Side-chain substitutions in a nanobody against the PqqA binding protein

A phenylalanine on a helix is the only aromatic residue at the site examined on the PqqA binding protein of Xanthomonas campestris pv. campestris. The rest of the site consists mostly of acidic and aliphatic side chains. All structures and binding outcomes described here came from computation, and none was measured.

Target sequence: MSTISRDSCPALRAGVRLQHDRARDQWVLLAPERVVELDDIALVVAQRYDGTQSLAQIAQTLAAEFDADASEIETDVIELTTTLHQKRLLRL

Starting nanobody sequence: EVQLVESGGGVVQPGGSLRLSCAASGFTISRNSLYWYRQAAGIERELIASIFASGPKYYVDSVKGRFTISRDNSENTMYLQMNSLRAEDTGLYYCAAFNFRGPSDTPFYWGQGTLVTVSS

Computed backbone of the complex, before any changes:
């Protein structure tokens, strides 16, 4: 399936990792072919890409943590995940 | 040209209030995640509040209940209402926007900062 949905359980693709660039105080997804900057929210989502949590589950966890509406958080999580997948940073 | 310009900083007594503004130009804020960070002397810059593109808001524990982030899409401006200010809130306050949907791998836009000093 090429489409990201609430049931997707993504993981970082082989060779992709979260890394803190301490010189710039910036978290990134580091891949062999590119470096993608993350904001603090994207970082929290990316930390939960473990191949076992659906995007719906990640969104519920974040909604509880941020005291926010889960359906609105889910929309943001799906959009972010779709973008990272298009950048070839994830495996499904 | 993309710009974020903070305003509203100043000197205020403990327990006082201050409202910061972050005016955006060159892009529309309605589809961006928006952030306030602060940096006190000798400390790394820290996230203090955010508003997701879809509307939900986040606050760190140290400001929760005292600070309110908001945006006015018609004015293309984000705000931070700061109440019950404490000496430890002193610092340089930055706004930022994150446009993850664009083609850039470096999608952050930053303001220059506005100084808040809480002192008696």
């Amino acid at each position: 399936m090429s489409t990201i949905s609430r049931d997707s359980c993504p993981a970082l693709r082989a060779g992709v990792r979260l890394q803190h660039d301490r010189a710039r105080d910036q978290w990134v997804l580091l891949a062999p072919e590119r470096v993608v900057e993350l904001d603090d929210i994207a970082l929290v989502v990316a930390q939960r890409y473990d191949g076992t949590q659906s995007l719906a589950q990640i969104a519920q966890t974040l909604a509880a943590e941020f005291d926010a509406d889960a359906s609105e958080i889910e929309t943001d999580v799906i959009e972010l995940t779709t973008t990272l997948h298009q950048k070839r940073l994830l495996r499904l | 040209e993309v710009q974020l310009v903070e305003s509203g900083g100043g000197v205020v007594q403990p327990g006082g209030s201050l409202r910061l503004s972050c005016a955006a130009s060159g892009f529309t804020i309605s589809r961006n995640s928006l952030y306030w960070y602060r940096q006190a002397a000798g400390i790394e810059r820290e996230l203090i509040a955010s508003i997701f593109a879809s509307g939900p808001k986040y606050y760190v524990d140290s400001v929760k209940g005292r600070f309110t982030i908001s945006r006015d899409n018609s004015e293309n401006t984000m705000y931070l209402q700061m109440n019950s200010l404490r000496a430890e809130d002193t610092g340089l306050y930055y706004c930022a926007a994150f446009n993850f949907r664009g083609p850039s791998d470096t999608p952050f836009y930053w303001g220059q900062g506005t100084l808040v000093t809480v002192s008696s």

Residues were numbered sequentially along each chain, not by an antibody scheme. Each trial was built on and compared with the best design so far, called the reference. The first reference was the starting nanobody, which could not be placed reliably on the target.

Trial 1 changed Phe98 to Tyr in the binder's CDR3, where no contacts could yet be assigned. The variant was an equally poor predicted binder. It still lacked a dependable pose, and the substitution was dropped.

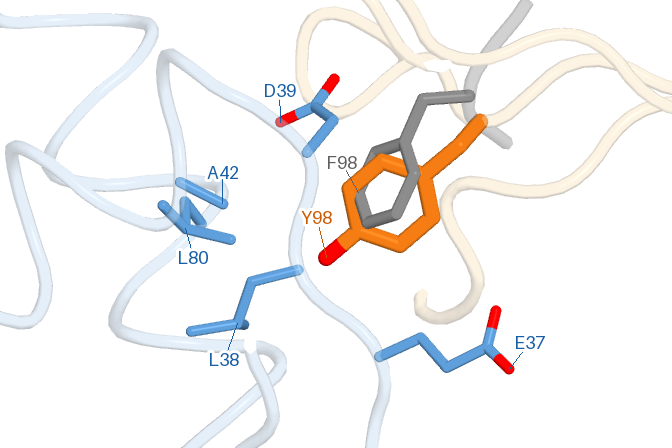
Phe98 to Tyr, with the old side chain gray, the new one orange, and target residues including Glu37, Leu38 and Asp39 blue. Here and below, any dashes link polar atoms that lie close in one sampled model; the text counts only contacts that most of the models share.

Trial 2 changed Ser33 to Asn in CDR1, again at a position without defined partners. Predicted affinity rose, and this design became the reference. Asn33 hydrogen-bonded to target Asp39 and rested against Ile41. The longer amide may have reached a carboxylate that serine could not.

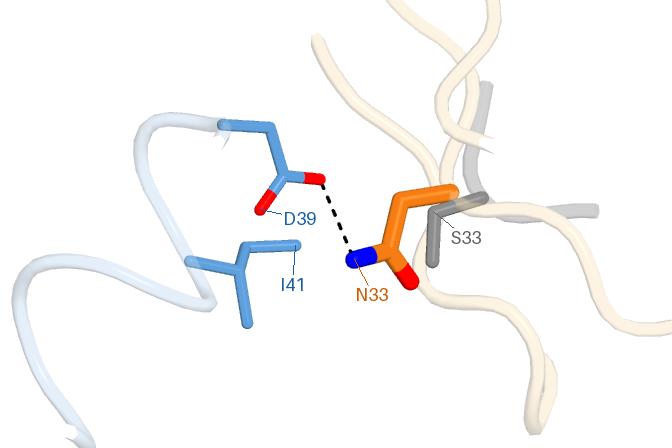
Ser33 to Asn beside target Asp39 and Ile41.

Trial 3 combined Asn33 to Tyr, Tyr35 to Glu and Ser54 to Gln. Both CDR1 residues had engaged target Asp39 and Ile41, while Ser54 in CDR2 had hydrogen-bonded to target Asp76 and the Glu72 backbone. Predicted affinity fell sharply, and no reliable pose remained. Added bulk or a negative charge beside Asp39 could have been responsible, but the effects were not separable.

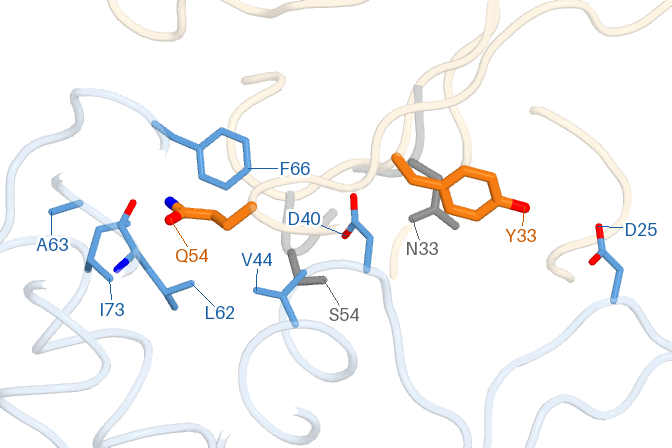
Ser54 to Gln and Asn33 to Tyr, with the reference overlaid on the new pose near target Asp40, Phe66 and Ile73.

In trial 4, the substitution was Phe100 to Tyr in CDR3. The ring had lain against target Glu79 and Leu80, with its backbone bonded to Thr83. The result was a poorer predicted binder whose placement was uncertain. The contacts did not explain the cost of the hydroxyl.

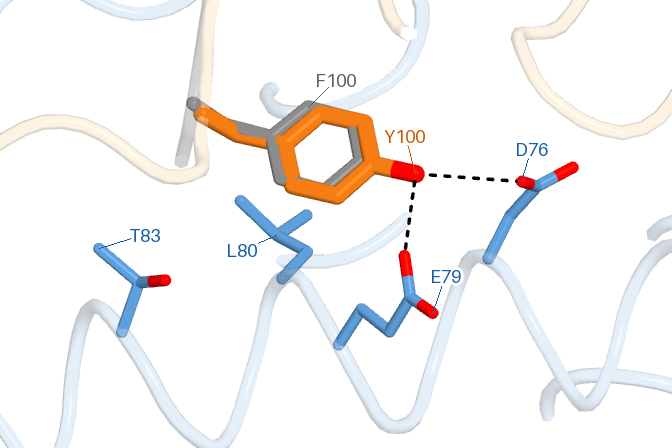
Phe100 to Tyr with target Asp76, Glu79, Leu80 and Thr83.

Trial 5 joined Tyr35 to Arg with two CDR3 substitutions, Thr106 to Gln and Phe108 to Tyr. Tyr35 had hydrogen-bonded to target Asp39 and the Ile41 backbone, and the other two had touched target Glu37 and Asp39, respectively. This was a much poorer predicted binder, with no settled pose. Like trial 3, it removed Tyr35, which suggested a role for that residue without isolating it.

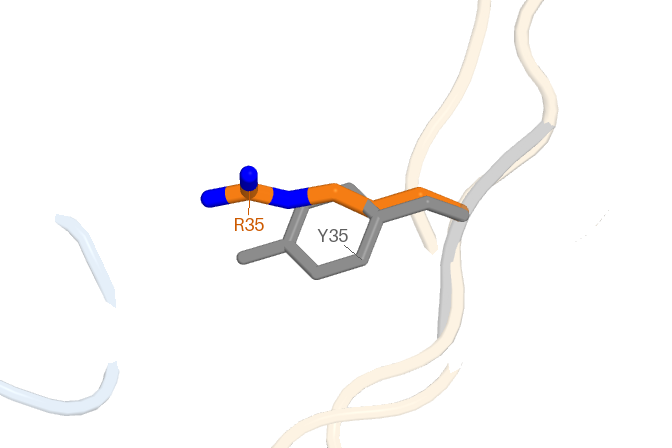
Tyr35 to Arg, with the reference overlaid on the new pose.

Trial 6 changed Arg31 to Asp in CDR1, where the arginine had formed a salt bridge with target Glu79. Predicted affinity fell steeply, and the binder could no longer be positioned with confidence. Reversing the charge probably turned attraction to the acidic helix into repulsion.

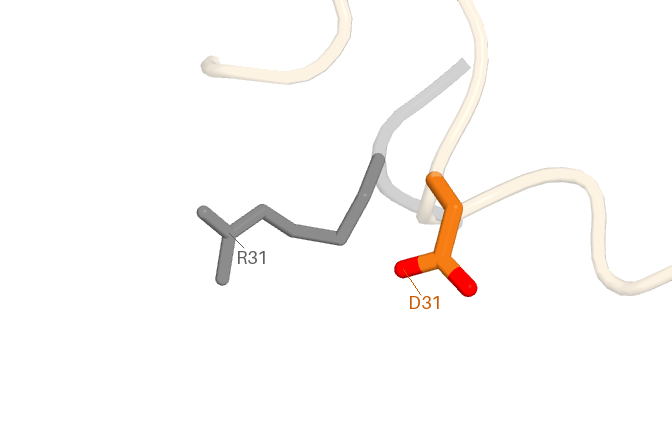
Arg31 to Asp, with the reference superimposed on the new pose.

Trial 7 changed Phe52 to Tyr in CDR2, at a ring that had nestled among target Ile41, Phe66 and Ile73. The variant was a far poorer predicted binder and had no trustworthy pose. This hydrophobic patch may have offered a hydroxyl neither room nor a suitable partner.

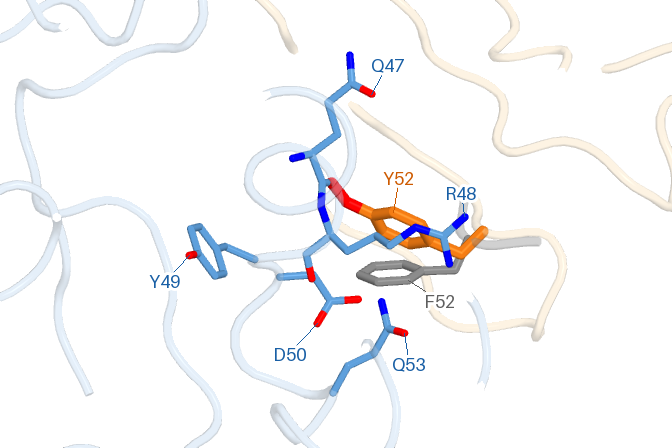
Phe52 to Tyr, with the reference overlaid on the new pose near target Arg48, Tyr49 and Asp50.

Trial 8 combined Phe98 to Tyr, Phe100 to Tyr and Pro107 to Asn. Phe98 had covered target Glu37, Leu38 and Asp39, Phe100 had met target Glu79 and Leu80, and Pro107 had grazed target Glu37. Predicted affinity was about unchanged, and the reference was kept. Tyr98 and Asn107 hydrogen-bonded to the target's Glu37 backbone, and Tyr100 to its Glu79. These gains may have been offset elsewhere, as Asn33 drew away from target Ile41, and Phe52 from target Phe66 and Ile73.

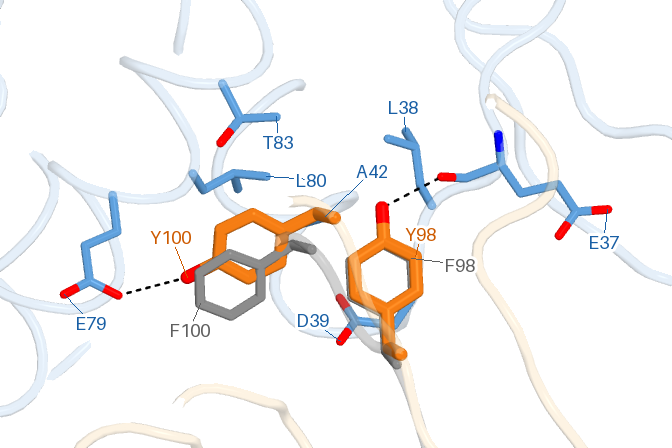
Phe98 to Tyr and Phe100 to Tyr with target residues including Glu37, Asp39, Glu79 and Leu80.

Trial 9 changed Pro103 to Asp in CDR3, where the backbone had hydrogen-bonded to target Lys87. Predicted affinity held about level, and proline was retained. Asp103 kept that bond but formed no salt bridge, so the side chain seemed to matter little in this design.

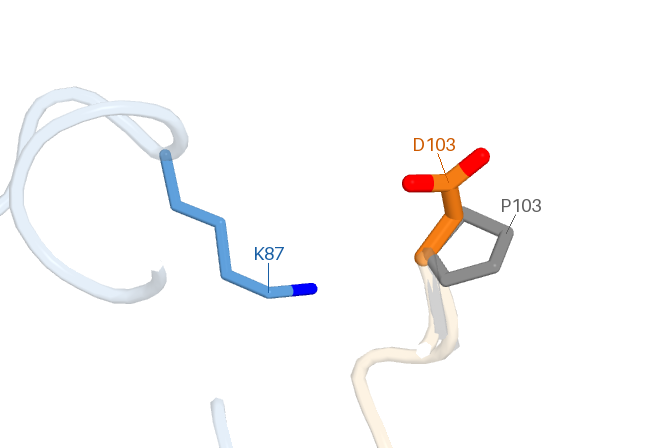
Pro103 to Asp beside target Lys87.

In trial 10, Phe52 to Gln replaced the ring lying against target Ile41, Phe66 and Ile73. A large fall in predicted affinity followed, leaving no well-defined complex. A polar amide was presumably a poor match for these nonpolar neighbours.

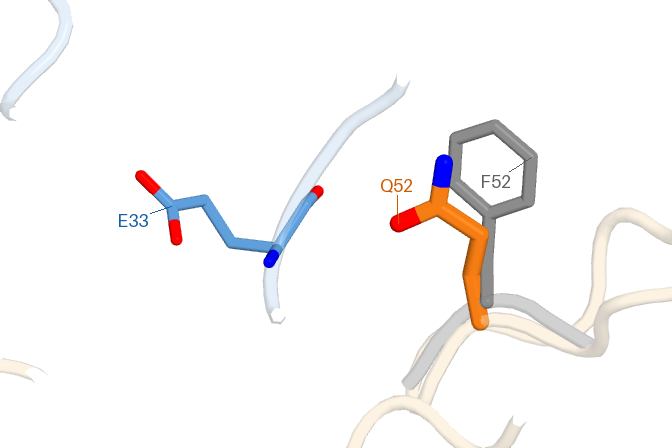
Phe52 to Gln, with the reference overlaid on the new pose near target Glu33.

Trial 11 changed Thr106 to Ser, at a residue that had leaned on target Glu37. The variant was a comparable predicted binder and was not adopted. Ser106 only brushed Glu37, but binder Pro107 now lay against it, perhaps compensating for the missing methyl group.

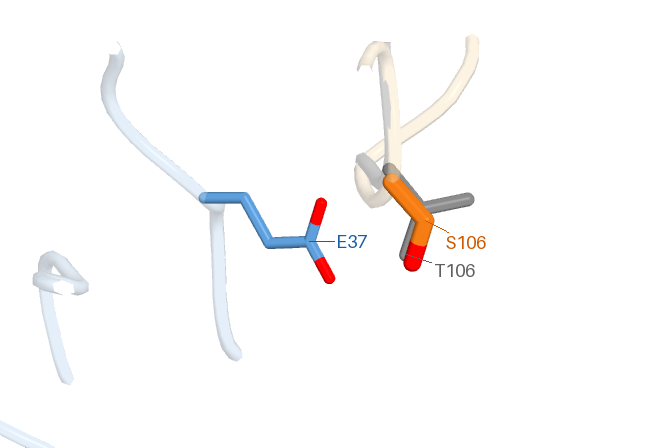
Thr106 to Ser beside target Glu37.

Trial 12 changed Phe98 to Val, replacing the ring that had spanned target Glu37, Leu38 and Asp39. Predicted affinity fell greatly, and the pose became uncertain. Valine was probably too short to cover a stretch that both phenylalanine and tyrosine could reach.

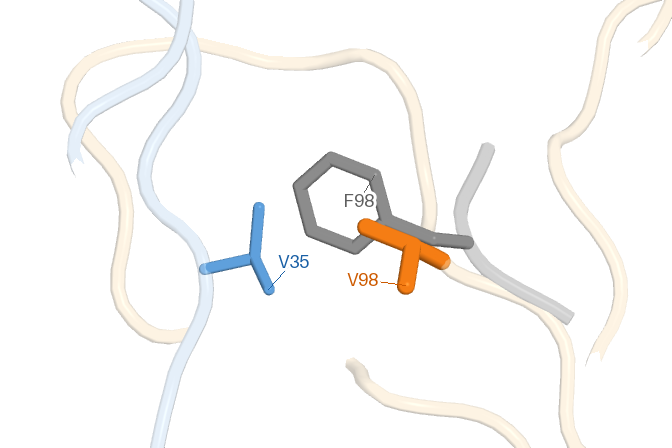
Phe98 to Val, with the reference superimposed on the new pose near target Val35.

Trial 13 combined Tyr58 to Lys in CDR2 with Phe98 to Tyr and Phe100 to Tyr. Tyr58 had touched target Phe66, while the phenylalanines had lain on target Glu37 through Asp39 and on Glu79 and Leu80, respectively. Predicted affinity rose sharply, and all three substitutions entered the reference. Lys58 stayed against target Phe66 and added a salt bridge to Glu65. Tyr98 hydrogen-bonded to the target's Glu37 backbone and reached Ala42, and Tyr100 hydrogen-bonded to target Asp76 and Glu79. The same tyrosines had brought no net gain in trial 8, which made the salt bridge a plausible contributor. However, those two variants also differed at binder position 107, so Lys58 could not take sole credit.

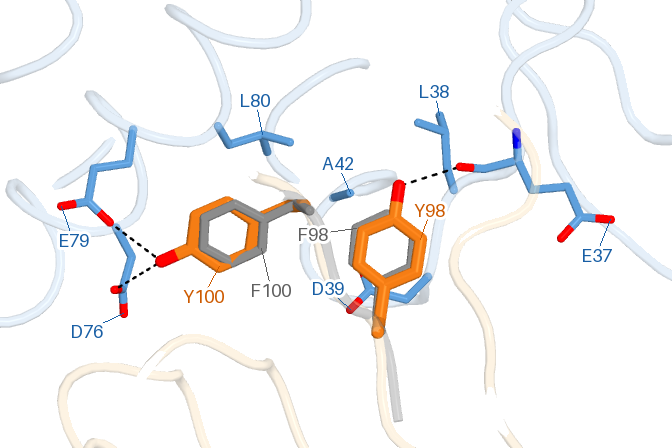
Phe98 to Tyr and Phe100 to Tyr with target residues including Glu37, Ala42, Asp76 and Glu79.

Trial 14 combined Tyr98 to Asn, Tyr100 to Met and Asp105 to Thr. The tyrosines had made the bonds just described. Asp105 had formed salt bridges with target Arg34 and Lys87, touched Val36 and paired backbone to backbone with Glu37. The result was a much poorer predicted binder that could not be placed reliably. Loss of the rings, the charge or both may have unseated CDR3.

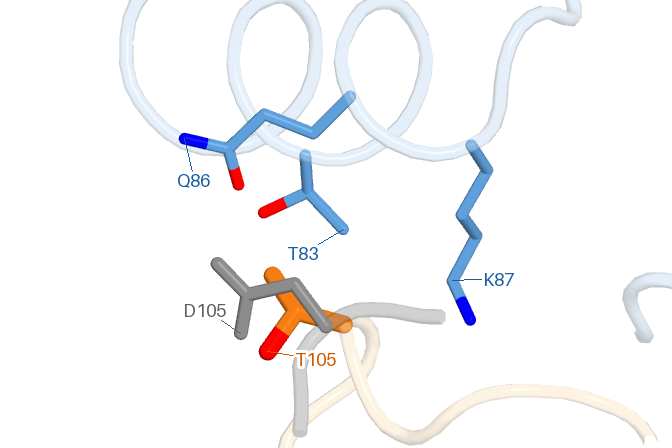
Asp105 to Thr, with the reference overlaid on the new pose near target Thr83, Gln86 and Lys87.

Trial 15 applied Phe52 to Tyr to the current reference, in which the ring touched target Ile41, Phe66, Ile73 and Asp76. Predicted affinity fell as steeply as in trial 7, again without a dependable pose. The added bonds elsewhere apparently could not make up for a hydroxyl at this patch.

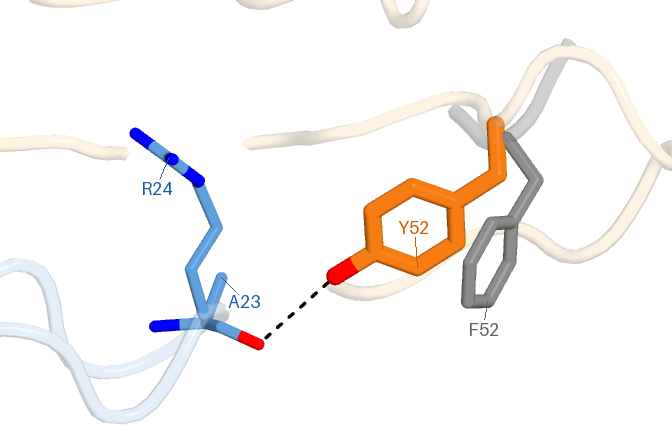
Phe52 to Tyr, with the reference superimposed on the new pose near target Ala23 and Arg24.

Trial 16 changed Pro56 to Val in CDR2, where proline had rested on target Ala68 and Ile73. The variant was a far poorer predicted binder, although it kept a defined pose. Val56 retained those contacts and reached target Phe66, but Phe52 lost target Phe66 and Ile73, and Asn33 lost target Ile41. Proline may have held the loop in a shape that seated its neighbours.

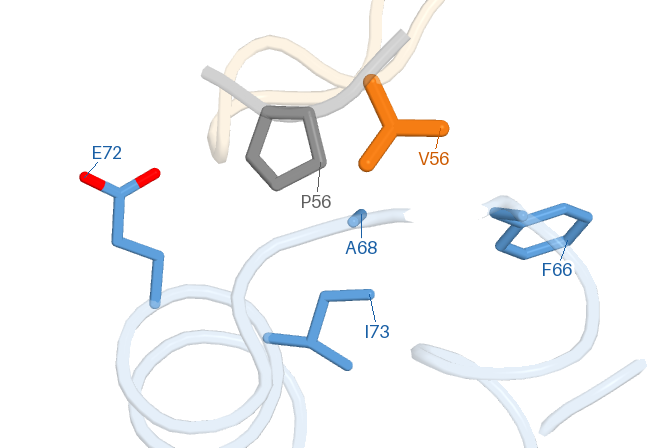
Pro56 to Val among target Phe66, Ala68, Glu72 and Ile73.

Trial 17 returned to Pro103 to Asp, with the proline now only skimming target Lys87. This time predicted affinity fell. Asp103 made a backbone hydrogen bond to Lys87, while binder Asn33 and Phe52 lost the same packing as in trial 16. A shift of the whole binder may have been responsible, although similar losses had been tolerated in trial 8.

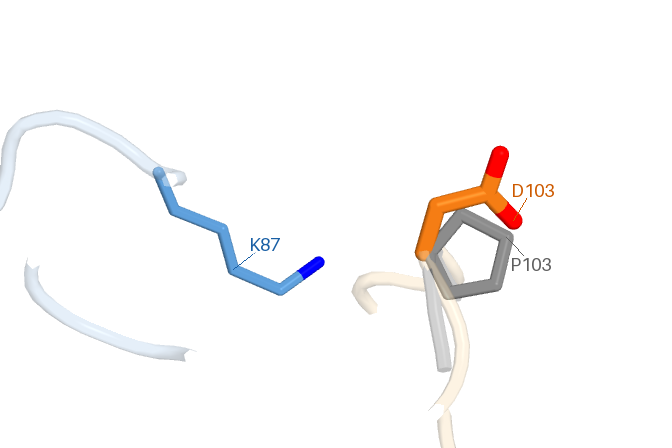
Pro103 to Asp with target Lys87.

Trial 18 changed Phe52 to Ile, replacing the ring that met target Ile41, Phe66, Ile73 and Asp76. The variant was a slightly better predicted binder and became the reference. Ile52 touched the same residues, so the contacts did not explain the small gain. Together with the tyrosine and glutamine results, this suggested that the position needed a nonpolar side chain but not an aromatic one.

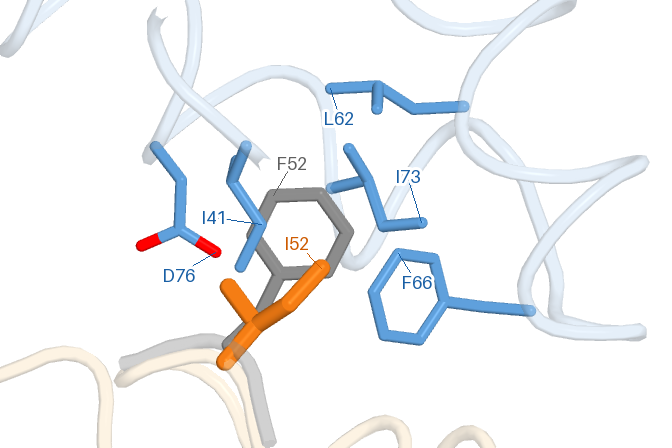
Phe52 to Ile among target Ile41, Leu62, Phe66, Ile73 and Asp76.

Trial 19 changed Asn33 to Lys, where the amide had hydrogen-bonded to target Asp39 and touched Ile41. Predicted affinity fell sharply, and no credible pose remained. Despite its complementary charge, lysine was probably too long for a position that suited asparagine.

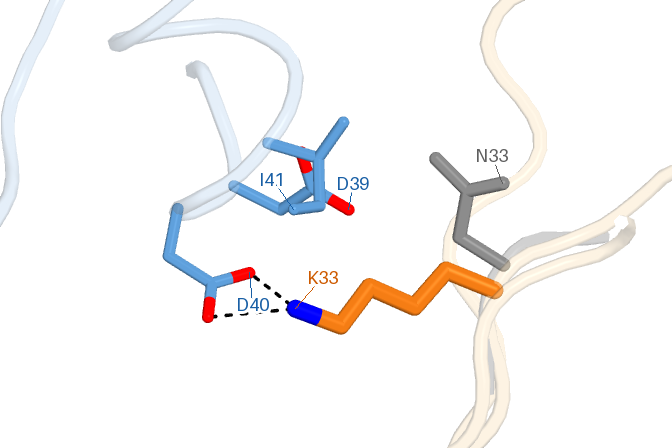
Asn33 to Lys near target Asp39, Asp40 and Ile41.

The best design was that of trial 18, which carried Ser33 to Asn, Phe52 to Ile, Tyr58 to Lys, Phe98 to Tyr and Phe100 to Tyr. It was a far better predicted binder than the starting nanobody, although its interface was modelled with only moderate confidence.

Final sequence: EVQLVESGGGVVQPGGSLRLSCAASGFTISRNNLYWYRQAAGIERELIASIIASGPKKYVDSVKGRFTISRDNSENTMYLQMNSLRAEDTGLYYCAAYNYRGPSDTPFYWGQGTLVTVSS

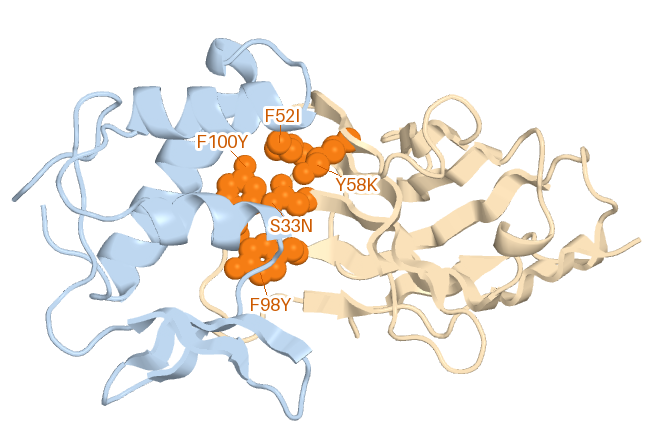
The final complex, with the target pale blue, the binder pale orange and side chains that differ from the start as orange spheres.

Overall, the predictions favored a binder that covered the target's hydrophobic patch of Ile41, Phe66 and Ile73 and offered hydrogen-bond donors or positive charges to the surrounding acids. In CDR2, this meant isoleucine or phenylalanine at 52 and proline at 56, with Ser54 bonded to target Asp76 and Lys58 paired with target Glu65. In CDR1, it meant a compact amide at 33, which joined Tyr35 in bonding to target Asp39. In CDR3, it meant aromatic rings at 98 and 100, and Asp105 facing target Arg34 and Lys87. The tyrosines at 98 and 100 were favored only as a pair accompanied by Lys58. Evidence for binder positions 35, 54, 58 and 105 came only from contacts and combined substitutions, while position 106 tolerated a smaller side chain.

The predictions disfavored polar groups at binder position 52, valine at 56 or 98, long side chains at 33 and an acid at 31. Even on this acidic surface, positive charge appeared useful only where the side chain also fitted.